Side-chain swaps in an antibody Fv against a bacterial CPCC protein

The target is a bacterial cysteine-rich CPCC domain-containing protein: MNYACPCCGYLTFDEKPCGSFEICPVCYWEDDNIQNDNPTRKGGANGVCLNEAKKNFAKFGAIKVEFVKTVRKPLPEESSRSID

The starting Fv, numbered sequentially along each chain, is: VH: EVKLHQSGAELVNPGASVKISCKAPGYNITISIIEWVKQRPGHGLEWIGEIFTDLDEINYNEKFKDKATFTADTSSNTAYMQLSSLTSDDSAVYYCAKGKGMYWGQGTTVTVSS VL: DIELTQSPSSMYASLGERVTITCKASQDIDNYLNWFQQKPGKSPKTLIYHADLLADGVPSRFSGSGSGQDYSLIISSLEFEDMGIYYCLQDYSYPFTFGGGTKLELK

Backbone model:
């Protein structure tokens, strides 16, 4: 069973994202528990806050522009529910 | 290719309101930014604004601030734009788009009779 | 508001020709510049985002370049299906604004 990324919401984490230091392959968000719990905090593993990362992902598909070509599209099994 | 589906054409009287729907099958609208765009012959394309439901953020072009109202219904995965106090200047094709225009709706023609 | 000036406003080109369309911003927009194609009777289609990133499903003959205030859309070898109107859009600063368009017609 996979768990939702705090940034993009796809089921890309093997464990609940509470400081695992895993990086989401879909959006590149690193599981930094302080940033997960404090969505306006810019300091931390990601260099942008969670709220900004969410907007960036919605805009161009990654937490920062430099990762756009590094990330991949979500797999069908990574969706939290069927999307018709 | 996934595309956005908009509600159909509207023929309305001056002073009325219309509500245009935009459905995003295949995408979770909550984590999407939905853009709204107006197109008239001779006036090009105009950005009306955008809504990002996940953060409860709505940004209107000042020109449309008193004209357009954005809402979204996450349970039906549908975004809406309401246009109020319609005049002939509001006759146009209106588009919704996702991901800064990566996926566009088919457009909704609004015609205000005069 | 940031003004985008597209050049040319219209042009004719031959199949196989290299086509360049430009978009000049009234201020530095830090590569927050997008290109769209619109064919008659159709909605716009995204070609390029963030100045030089090719959108999914767009043929590799399309590319974008530029920085600061000056941006270009390039079609390396024009095909019949490339006819239409091309628009730039800046998403650097609210309100987001479009260029006036460039109509591309085959000779």
């Amino acid at each position: 069973m996979n768990y939702a990324c705090p940034c993009c919401g796809y089921l890309t984490f093997d464990e609940k994202p509470c400081g695992s230091f895993e990086i989401c392959p879909v959006c590149y968000w690193e599981d930094d528990n302080i940033q997960n719990d404090n969505p306006t905090r810019k300091g931390g593993a990601n260099g942008v806050c969670l709220n900004e990362a969410k907007k960036n992902f919605a805009k161009f598909g990654a937490i920062k522009v430099e990762f756009v070509k590094t990330v991949r599209k979500p797999l069908p099994e990574e969706s939290s529910r069927s999307i018709d | 290719e996934v595309k956005l589906h908009q509600s159909g054409a509207e023929l309305v009287n001056p002073g009325a309101s219309v509500k245009i729907s935009c459905k995003a099958p295949g995408y979770n609208i909550t984590i999407s930014i939905i853009e709204w765009v107006k197109q008239r012959p001779g006036h090009g394309l105009e950005w009306i604004g955008e809504i990002f439901t996940d953060l409860d953020e709505i940004n209107y072009n000042e020109k449309f601030k008193d004209k357009a109202t954005f809402t979204a219904d996450t349970s039906s995965n549908t975004a809406y734009m309401q246009l109020s106090s319609l005049t002939s200047d509001d006759s146009a094709v209106y588009y919704c788009a996702k991901g800064k225009g990566m996926y566009w709706g088919q457009g909704t023609t609004v015609t205000v009779s005069s | 508001d940031i003004e985008l000036t597209q050049s040319p406003s219209s042009m004719y080109a031959s199949l196989g020709e290299r086509v360049t369309i430009t978009c000049k911003a009234s201020q530095d927009i830090d590569n927050y510049l997008n290109w769209f194609q619109q064919k008659p009777g159709k909605s716009p289609k995204t070609l390029i985002y963030h100045a030089d990133l090719l959108a999914d499903g767009v043929p590799s003959r399309f590319s974008g370049s530029g920085s600061g205030q000056d941006y270009s859309l390039i079609i390396s070898s024009l095909e019949f299906e490339d006819m239409g109107i091309y628009y730039c859009l800046q998403d650097y600063s609210y309100p987001f604004t479009f260029g006036g368009g460039t109509k591309l017609e085959l000779k």

All structures and outcomes here are computed, and none is measured.

If the Fv takes leucine in place of heavy-chain Phe52, it is predicted to bind less strongly. The phenylalanine, in CDR-H2, lies against the target's helical Lys54 and Lys55, whereas leucine finds no lasting contact. A flat ring probably covers the hydrocarbon stems of these lysines better. New contacts of heavy-chain Ile31 with target Gly9 and light-chain Tyr32 with target Phe60 do not compensate, so the starting Fv remains the working design.

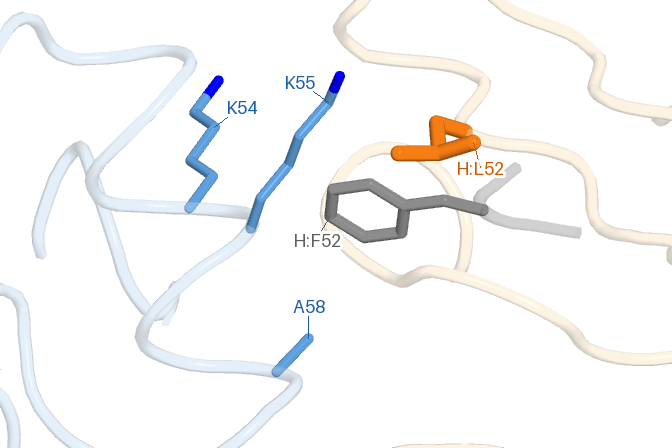
Leucine in place of heavy-chain Phe52 near target Lys54, Lys55 and Ala58, with the old side chain gray, the new one orange and target residues blue. These views use one predicted model apiece and draw its polar contacts as dashes; some don't hold up in repeat predictions, and the text doesn't count them.

As I read the prediction, glutamine in place of heavy-chain Phe52, with glutamate in place of light-chain Asp91, is a large loss for binding. No reliable pose emerges, so only the old contacts can guide us. The ring over target Lys54 and Lys55 is gone, and the CDR-L3 aspartate, which holds target Lys59 by a salt bridge and a backbone hydrogen bond, is lengthened. Either swap could be responsible.

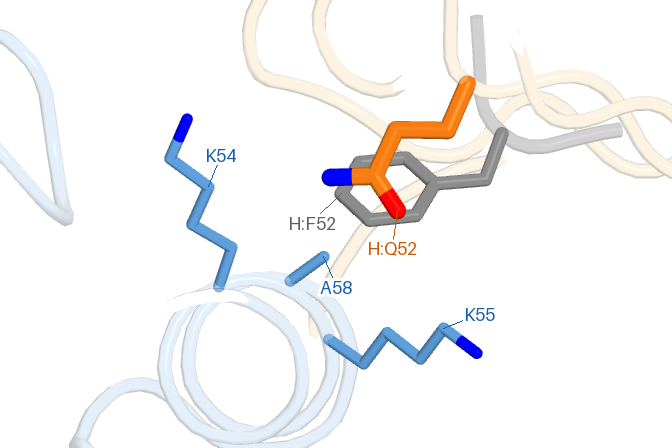
Glutamine in place of heavy-chain Phe52, with target Lys54, Lys55 and Ala58.

The design with asparagine in place of heavy-chain Phe52, aspartate in place of light-chain Tyr49 and asparagine in place of light-chain Asp56 behaves as a severely compromised binder in the model. Its placement is uncertain. Besides removing the heavy-chain ring, it strips away the framework tyrosine that meets target Phe60 and neutralizes the CDR-L2 partner of target Lys73.

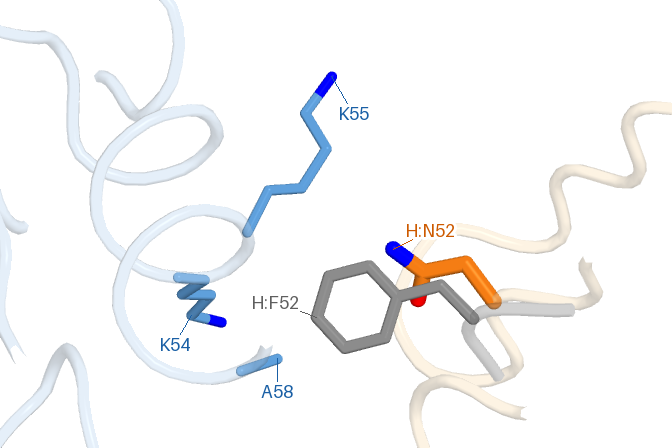
Asparagine in place of heavy-chain Phe52, overlaid on the earlier pose beside target Lys54, Lys55 and Ala58.

If the Fv receives aspartate in place of heavy-chain Ser32, isoleucine in place of heavy-chain Glu57 and phenylalanine in place of light-chain Tyr49, its complex is expected to form far less readily. The model cannot settle on a pose. Ser32 has no stable contact to lose, and phenylalanine retains a ring for target Phe60. Losing the salt bridge from Glu57 to target Lys55 is a plausible cause, though this design cannot single it out.

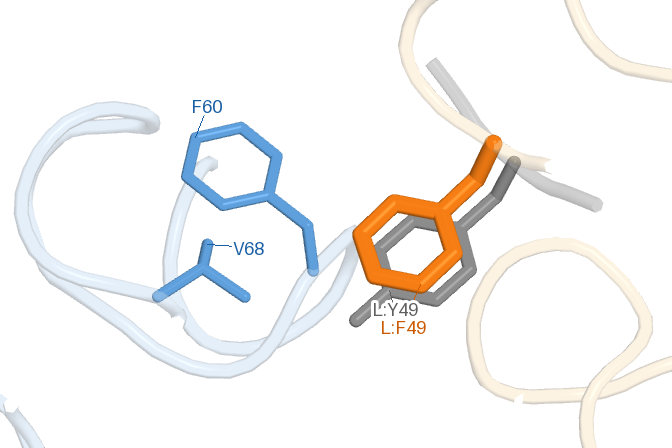
Phenylalanine in place of light-chain Tyr49, with target Phe60 and Val68.

The design with phenylalanine in place of heavy-chain Glu57 alone is predicted to bind much worse. It too lacks a trustworthy pose. Like isoleucine, phenylalanine offers no charge to target Lys55, which suggests that this CDR-H2 position needs its carboxylate.

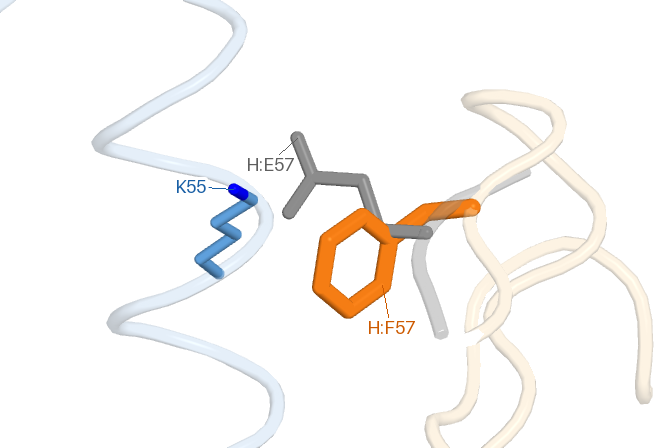
Phenylalanine in place of heavy-chain Glu57, with target Lys55.

For serine in place of heavy-chain Ile31 with tyrosine in place of heavy-chain Phe52, the predicted effect on affinity is strongly detrimental. Ile31 only grazes target Cys8 and Ala58, and tyrosine merely adds a hydroxyl to the ring beside target Lys54 and Lys55. With no dependable pose, the contacts do not explain so large a drop. The working design is unchanged.

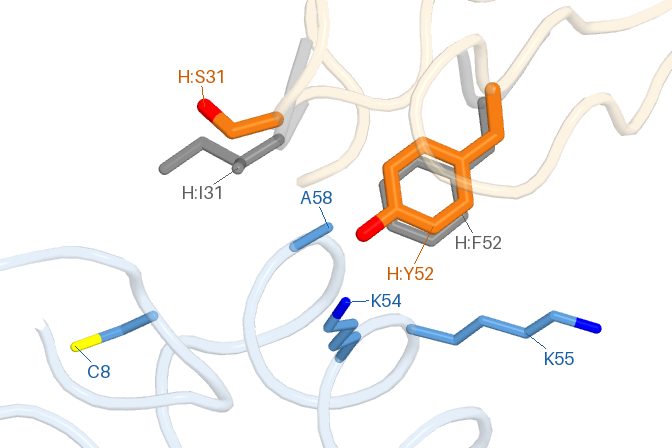
Tyrosine in place of heavy-chain Phe52 and serine in place of heavy-chain Ile31, with target Cys8, Lys54, Lys55 and Ala58.

If the Fv takes leucine in place of heavy-chain Phe52 and phenylalanine in place of heavy-chain Leu55, it is expected to bind far less strongly. Leu55 normally rests against target Asn51 and Lys55. Leucine at 52 is already unfavorable alone, but now the pose becomes uncertain too, so a ring at 55 does not appear to replace the ring at 52.

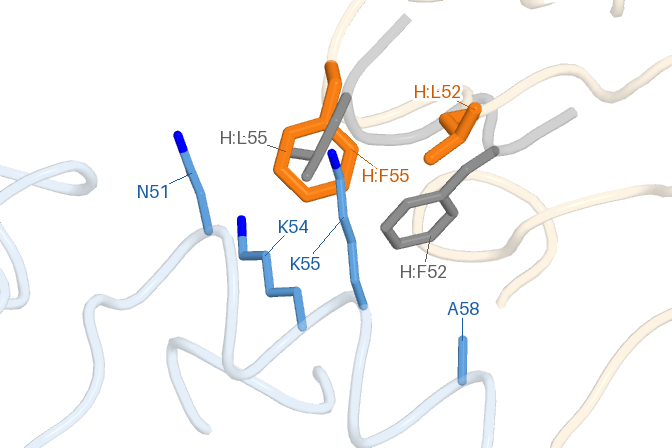
Phenylalanine in place of heavy-chain Leu55 and leucine in place of heavy-chain Phe52, with target Asn51, Lys54, Lys55 and Ala58.

To my eye, histidine in place of Tyr27, tyrosine in place of Leu55 and phenylalanine in place of Tyr103, all heavy-chain swaps, amount to a large predicted loss for binding. No convincing pose is found. Of the original residues, only Leu55 consistently touches the target. An aromatic ring may fit poorly beside target Asn51 and Lys55, although neither ring at this position is tested alone.

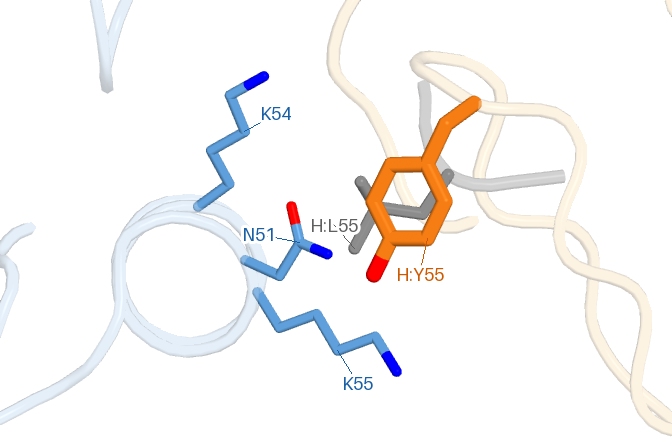
Tyrosine in place of heavy-chain Leu55, with target Asn51, Lys54 and Lys55.

The design with serine in place of light-chain Tyr32 is modelled as a binder roughly equivalent to the working design. This CDR-L1 tyrosine only brushes target Lys59, so little seems lost when serine falls out of reach. Elsewhere, heavy-chain Asn28 gains contact with target Ile83. The swap is not kept.

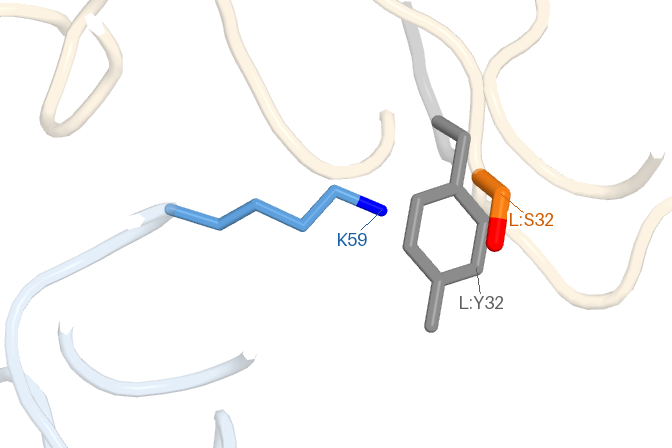
Serine in place of light-chain Tyr32, with target Lys59.

If the Fv receives methionine in place of heavy-chain Ile34 and glutamate in place of light-chain Tyr32, its complex is predicted to form about as readily. Neither residue at 34 engages the target. The glutamate forms a salt bridge with target Lys59, and heavy-chain Ile31 meets target Tyr10. Lys59 already pairs with light-chain Asp91, so another acid may add little. Neither swap is carried forward.

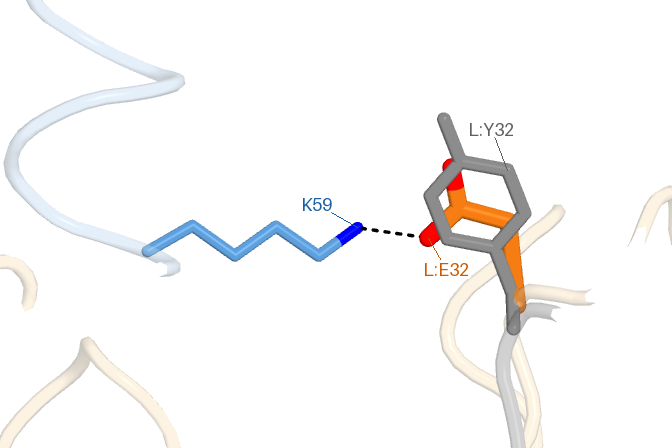
Glutamate in place of light-chain Tyr32, with target Lys59.

The design with isoleucine in place of heavy-chain Thr30 and glutamine in place of heavy-chain Gly99 is predicted to bind better. Position 30 makes no lasting target contact before or after. In CDR-H3, glycine scarcely reaches target Ala58 and Lys59, whereas glutamine lies against Lys59. Filling that space is the likelier explanation, though the swaps are not separated. Both enter the working design.

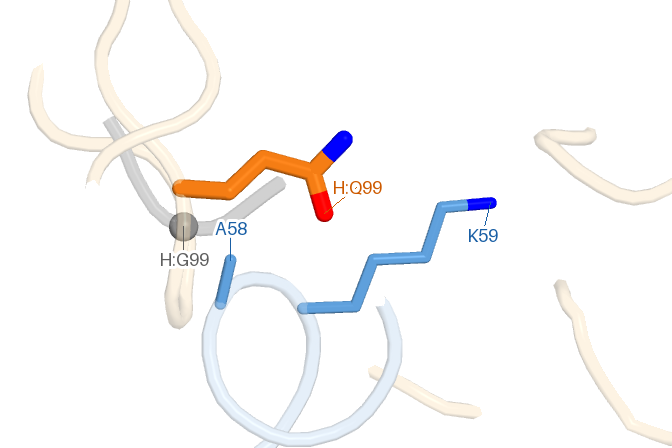
Glutamine in place of heavy-chain Gly99, with target Ala58 and Lys59.

For asparagine in place of heavy-chain Tyr27, the expected effect on affinity is detrimental. The CDR-H1 tyrosine lightly touches target Ile83, while asparagine skims target Ser79, Ser80 and Arg81. The pose shifts, and heavy-chain Phe52 and Gln99 lose their contacts with target Lys54 and Lys59, respectively. Tyr27 may help position the Fv despite touching so little, and it stays.

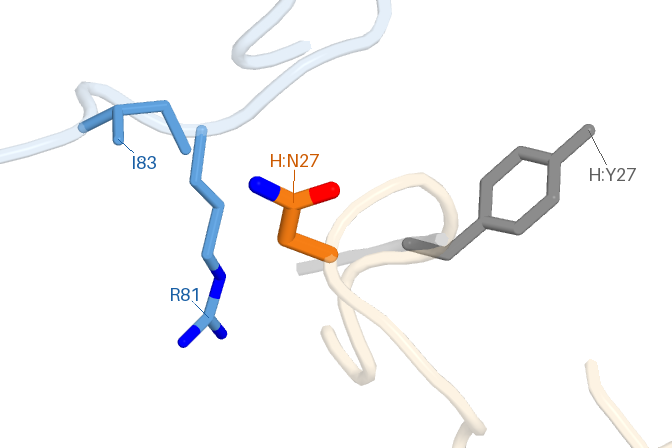
Asparagine in place of heavy-chain Tyr27, with the old binder overlaid on the new pose near target Arg81 and Ile83.

If the Fv takes tyrosine in place of heavy-chain Asp54, it is predicted to bind more strongly. The CDR-H2 aspartate touches target Lys54 and forms a salt bridge with it. Tyrosine gives up the charge pairing but still lies against the lysine, and it reaches a target loop, contacting Cys7 and hydrogen-bonding to the backbone of Pro6 and Cys7. That wider fit apparently outweighs the salt bridge. Tyr54 joins the working design.

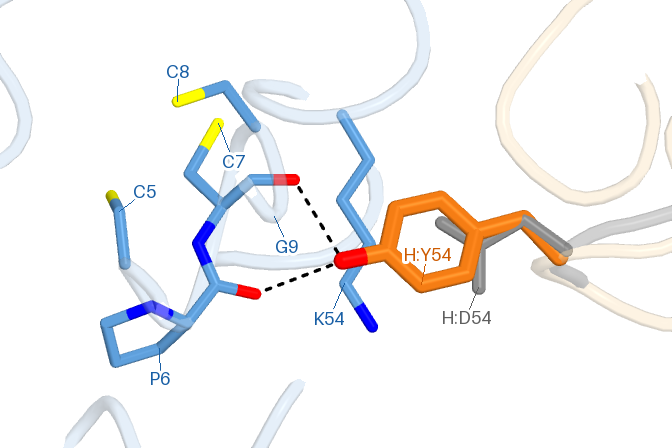
Tyrosine in place of heavy-chain Asp54, with target Cys5 through Gly9 and Lys54.

I read phenylalanine in place of heavy-chain Tyr27, isoleucine in place of heavy-chain Asn28 and threonine in place of light-chain Asp56 as a large predicted loss for binding. Previously marginal, position 27 now meets target Pro74, while Ile28 contacts target Tyr10, Ser80 and Ile83 and makes a backbone hydrogen bond with Tyr10. But the pose moves, and the salt bridge from Asp56 to target Lys73 disappears. Heavy-chain Gln99 trades target Lys59 for Phe60, and heavy-chain Lys100 loses both Phe60 and its backbone hydrogen bond to Ala58. Gains at the edge seem poor payment for losses along the helix, and the swaps are dropped.

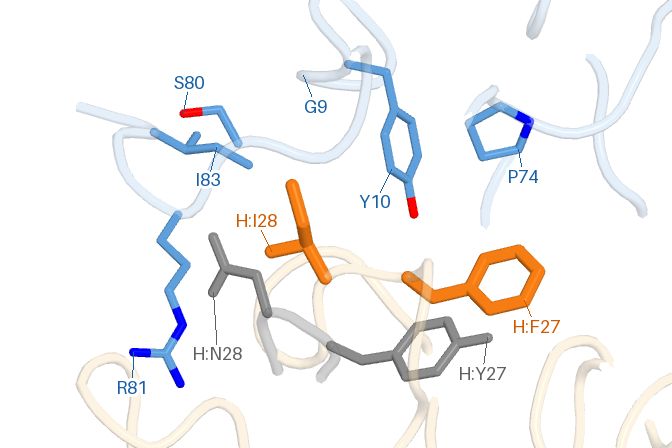
Isoleucine in place of heavy-chain Asn28 and phenylalanine in place of heavy-chain Tyr27, with target Tyr10, Pro74, Ser80 and Ile83 among the residues drawn.

The design with glutamine in place of heavy-chain Glu57, glutamine in place of light-chain Tyr49 and tyrosine in place of light-chain Asp91 is modelled as a badly compromised binder. It has no reliable pose. The acids serving target Lys55 and Lys59 vanish along with the ring against target Phe60, so the blame cannot be apportioned.

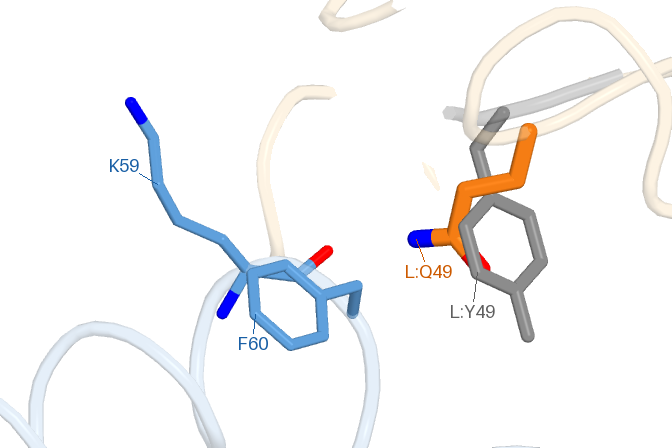
Glutamine in place of light-chain Tyr49, overlaid on the earlier pose beside target Lys59 and Phe60.

If the Fv receives aspartate in place of heavy-chain Phe52, glycine in place of heavy-chain Tyr54 and tyrosine in place of light-chain Phe96, its complex is expected to form much less readily. The pose is again unresolved. Phe96 only grazes target Lys59, but the heavy-chain rings together cover target Cys7, Lys54, Lys55 and Ala58. Their removal probably matters more, even with a new acid near the lysines.

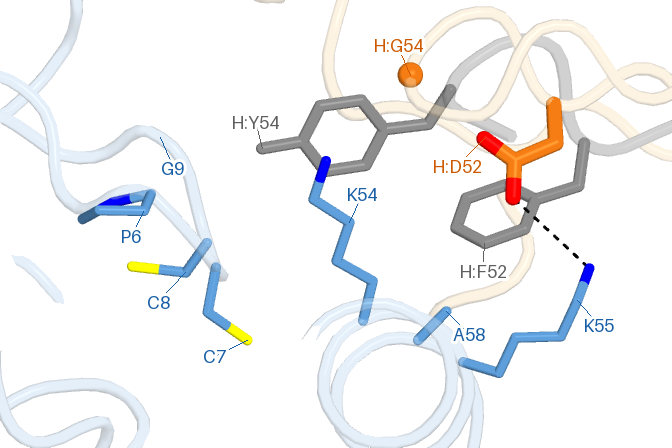
Glycine in place of heavy-chain Tyr54 and aspartate in place of heavy-chain Phe52, with target Pro6 through Gly9, Lys54, Lys55 and Ala58.

The design with methionine in place of Ile34, proline in place of Thr53 and glutamate in place of Lys100, all in the heavy chain, is predicted to bind better. Positions 34 and 53 have no stable target contact either way. In CDR-H3, glutamate preserves the lysine's backbone hydrogen bond to target Ala58 and its contacts with Lys59, Phe60 and Gly61, and adds a salt bridge to target Lys73. Light-chain Tyr94 also gains a hydrogen bond to target Lys55. The charge reversal plausibly suits this lysine-rich surface, though proline or methionine could help by shaping the binder. All three are kept.

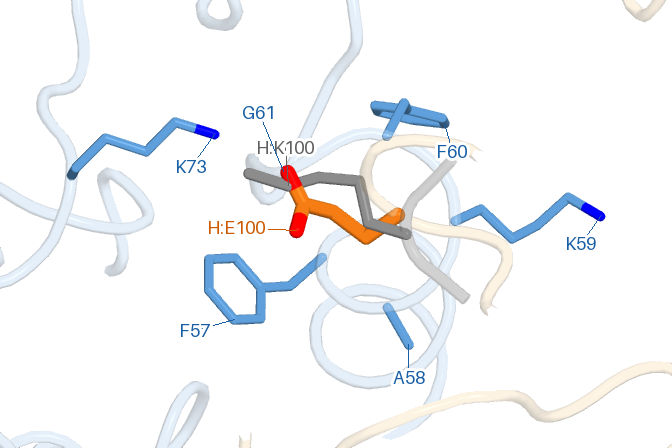
Glutamate in place of heavy-chain Lys100, with target Phe57 through Gly61 and Lys73.

This last design is the best overall, with a confidently modelled interface and far better predicted binding than the start. It carries heavy-chain Ile30, Met34, Pro53, Tyr54, Gln99 and Glu100, with the light chain unchanged: VH: EVKLHQSGAELVNPGASVKISCKAPGYNIIISIMEWVKQRPGHGLEWIGEIFPYLDEINYNEKFKDKATFTADTSSNTAYMQLSSLTSDDSAVYYCAKQEGMYWGQGTTVTVSS VL: DIELTQSPSSMYASLGERVTITCKASQDIDNYLNWFQQKPGKSPKTLIYHADLLADGVPSRFSGSGSGQDYSLIISSLEFEDMGIYYCLQDYSYPFTFGGGTKLELK

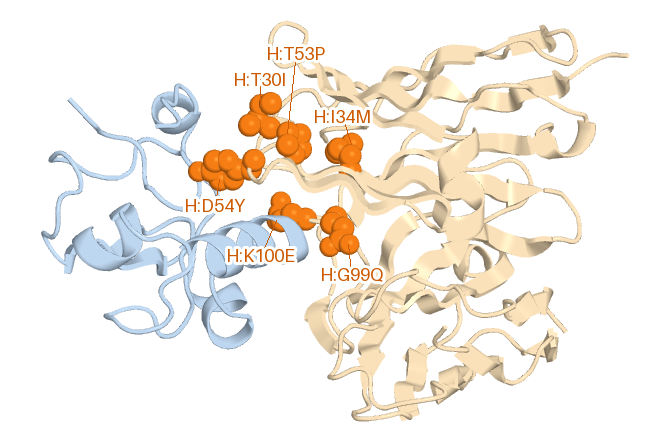
The whole final complex, with the target pale blue, the binder pale orange and the side chains that differ from the start as orange spheres.

The predictions favor a binder that matches both the charged tips and the hydrocarbon stems of the target's lysines. That means acids at heavy-chain 57 for Lys55, light-chain 91 for Lys59, and heavy-chain 100 and light-chain 56 for Lys73, with heavy-chain Gln99 lying along and hydrogen-bonding to Lys59. They favor phenylalanine at heavy-chain 52, over target Lys54, Lys55 and Ala58, and tyrosine at heavy-chain 54 to reach the backbone of target Pro6 and Cys7. Heavy-chain Leu55 and light-chain Tyr49, against target Asn51 and Phe60 respectively, look worth keeping, though they are only ever changed in combination.

The predictions argue against replacing heavy-chain Phe52, putting hydrophobic residues at heavy-chain 57, shrinking heavy-chain Tyr27, or gaining peripheral contacts at the expense of those around target Ala58 to Phe60. Salt bridges need judging one by one: an extra one from light-chain 32 brings no evident benefit, and the one at heavy-chain 54 is better traded for a ring that also makes hydrogen bonds.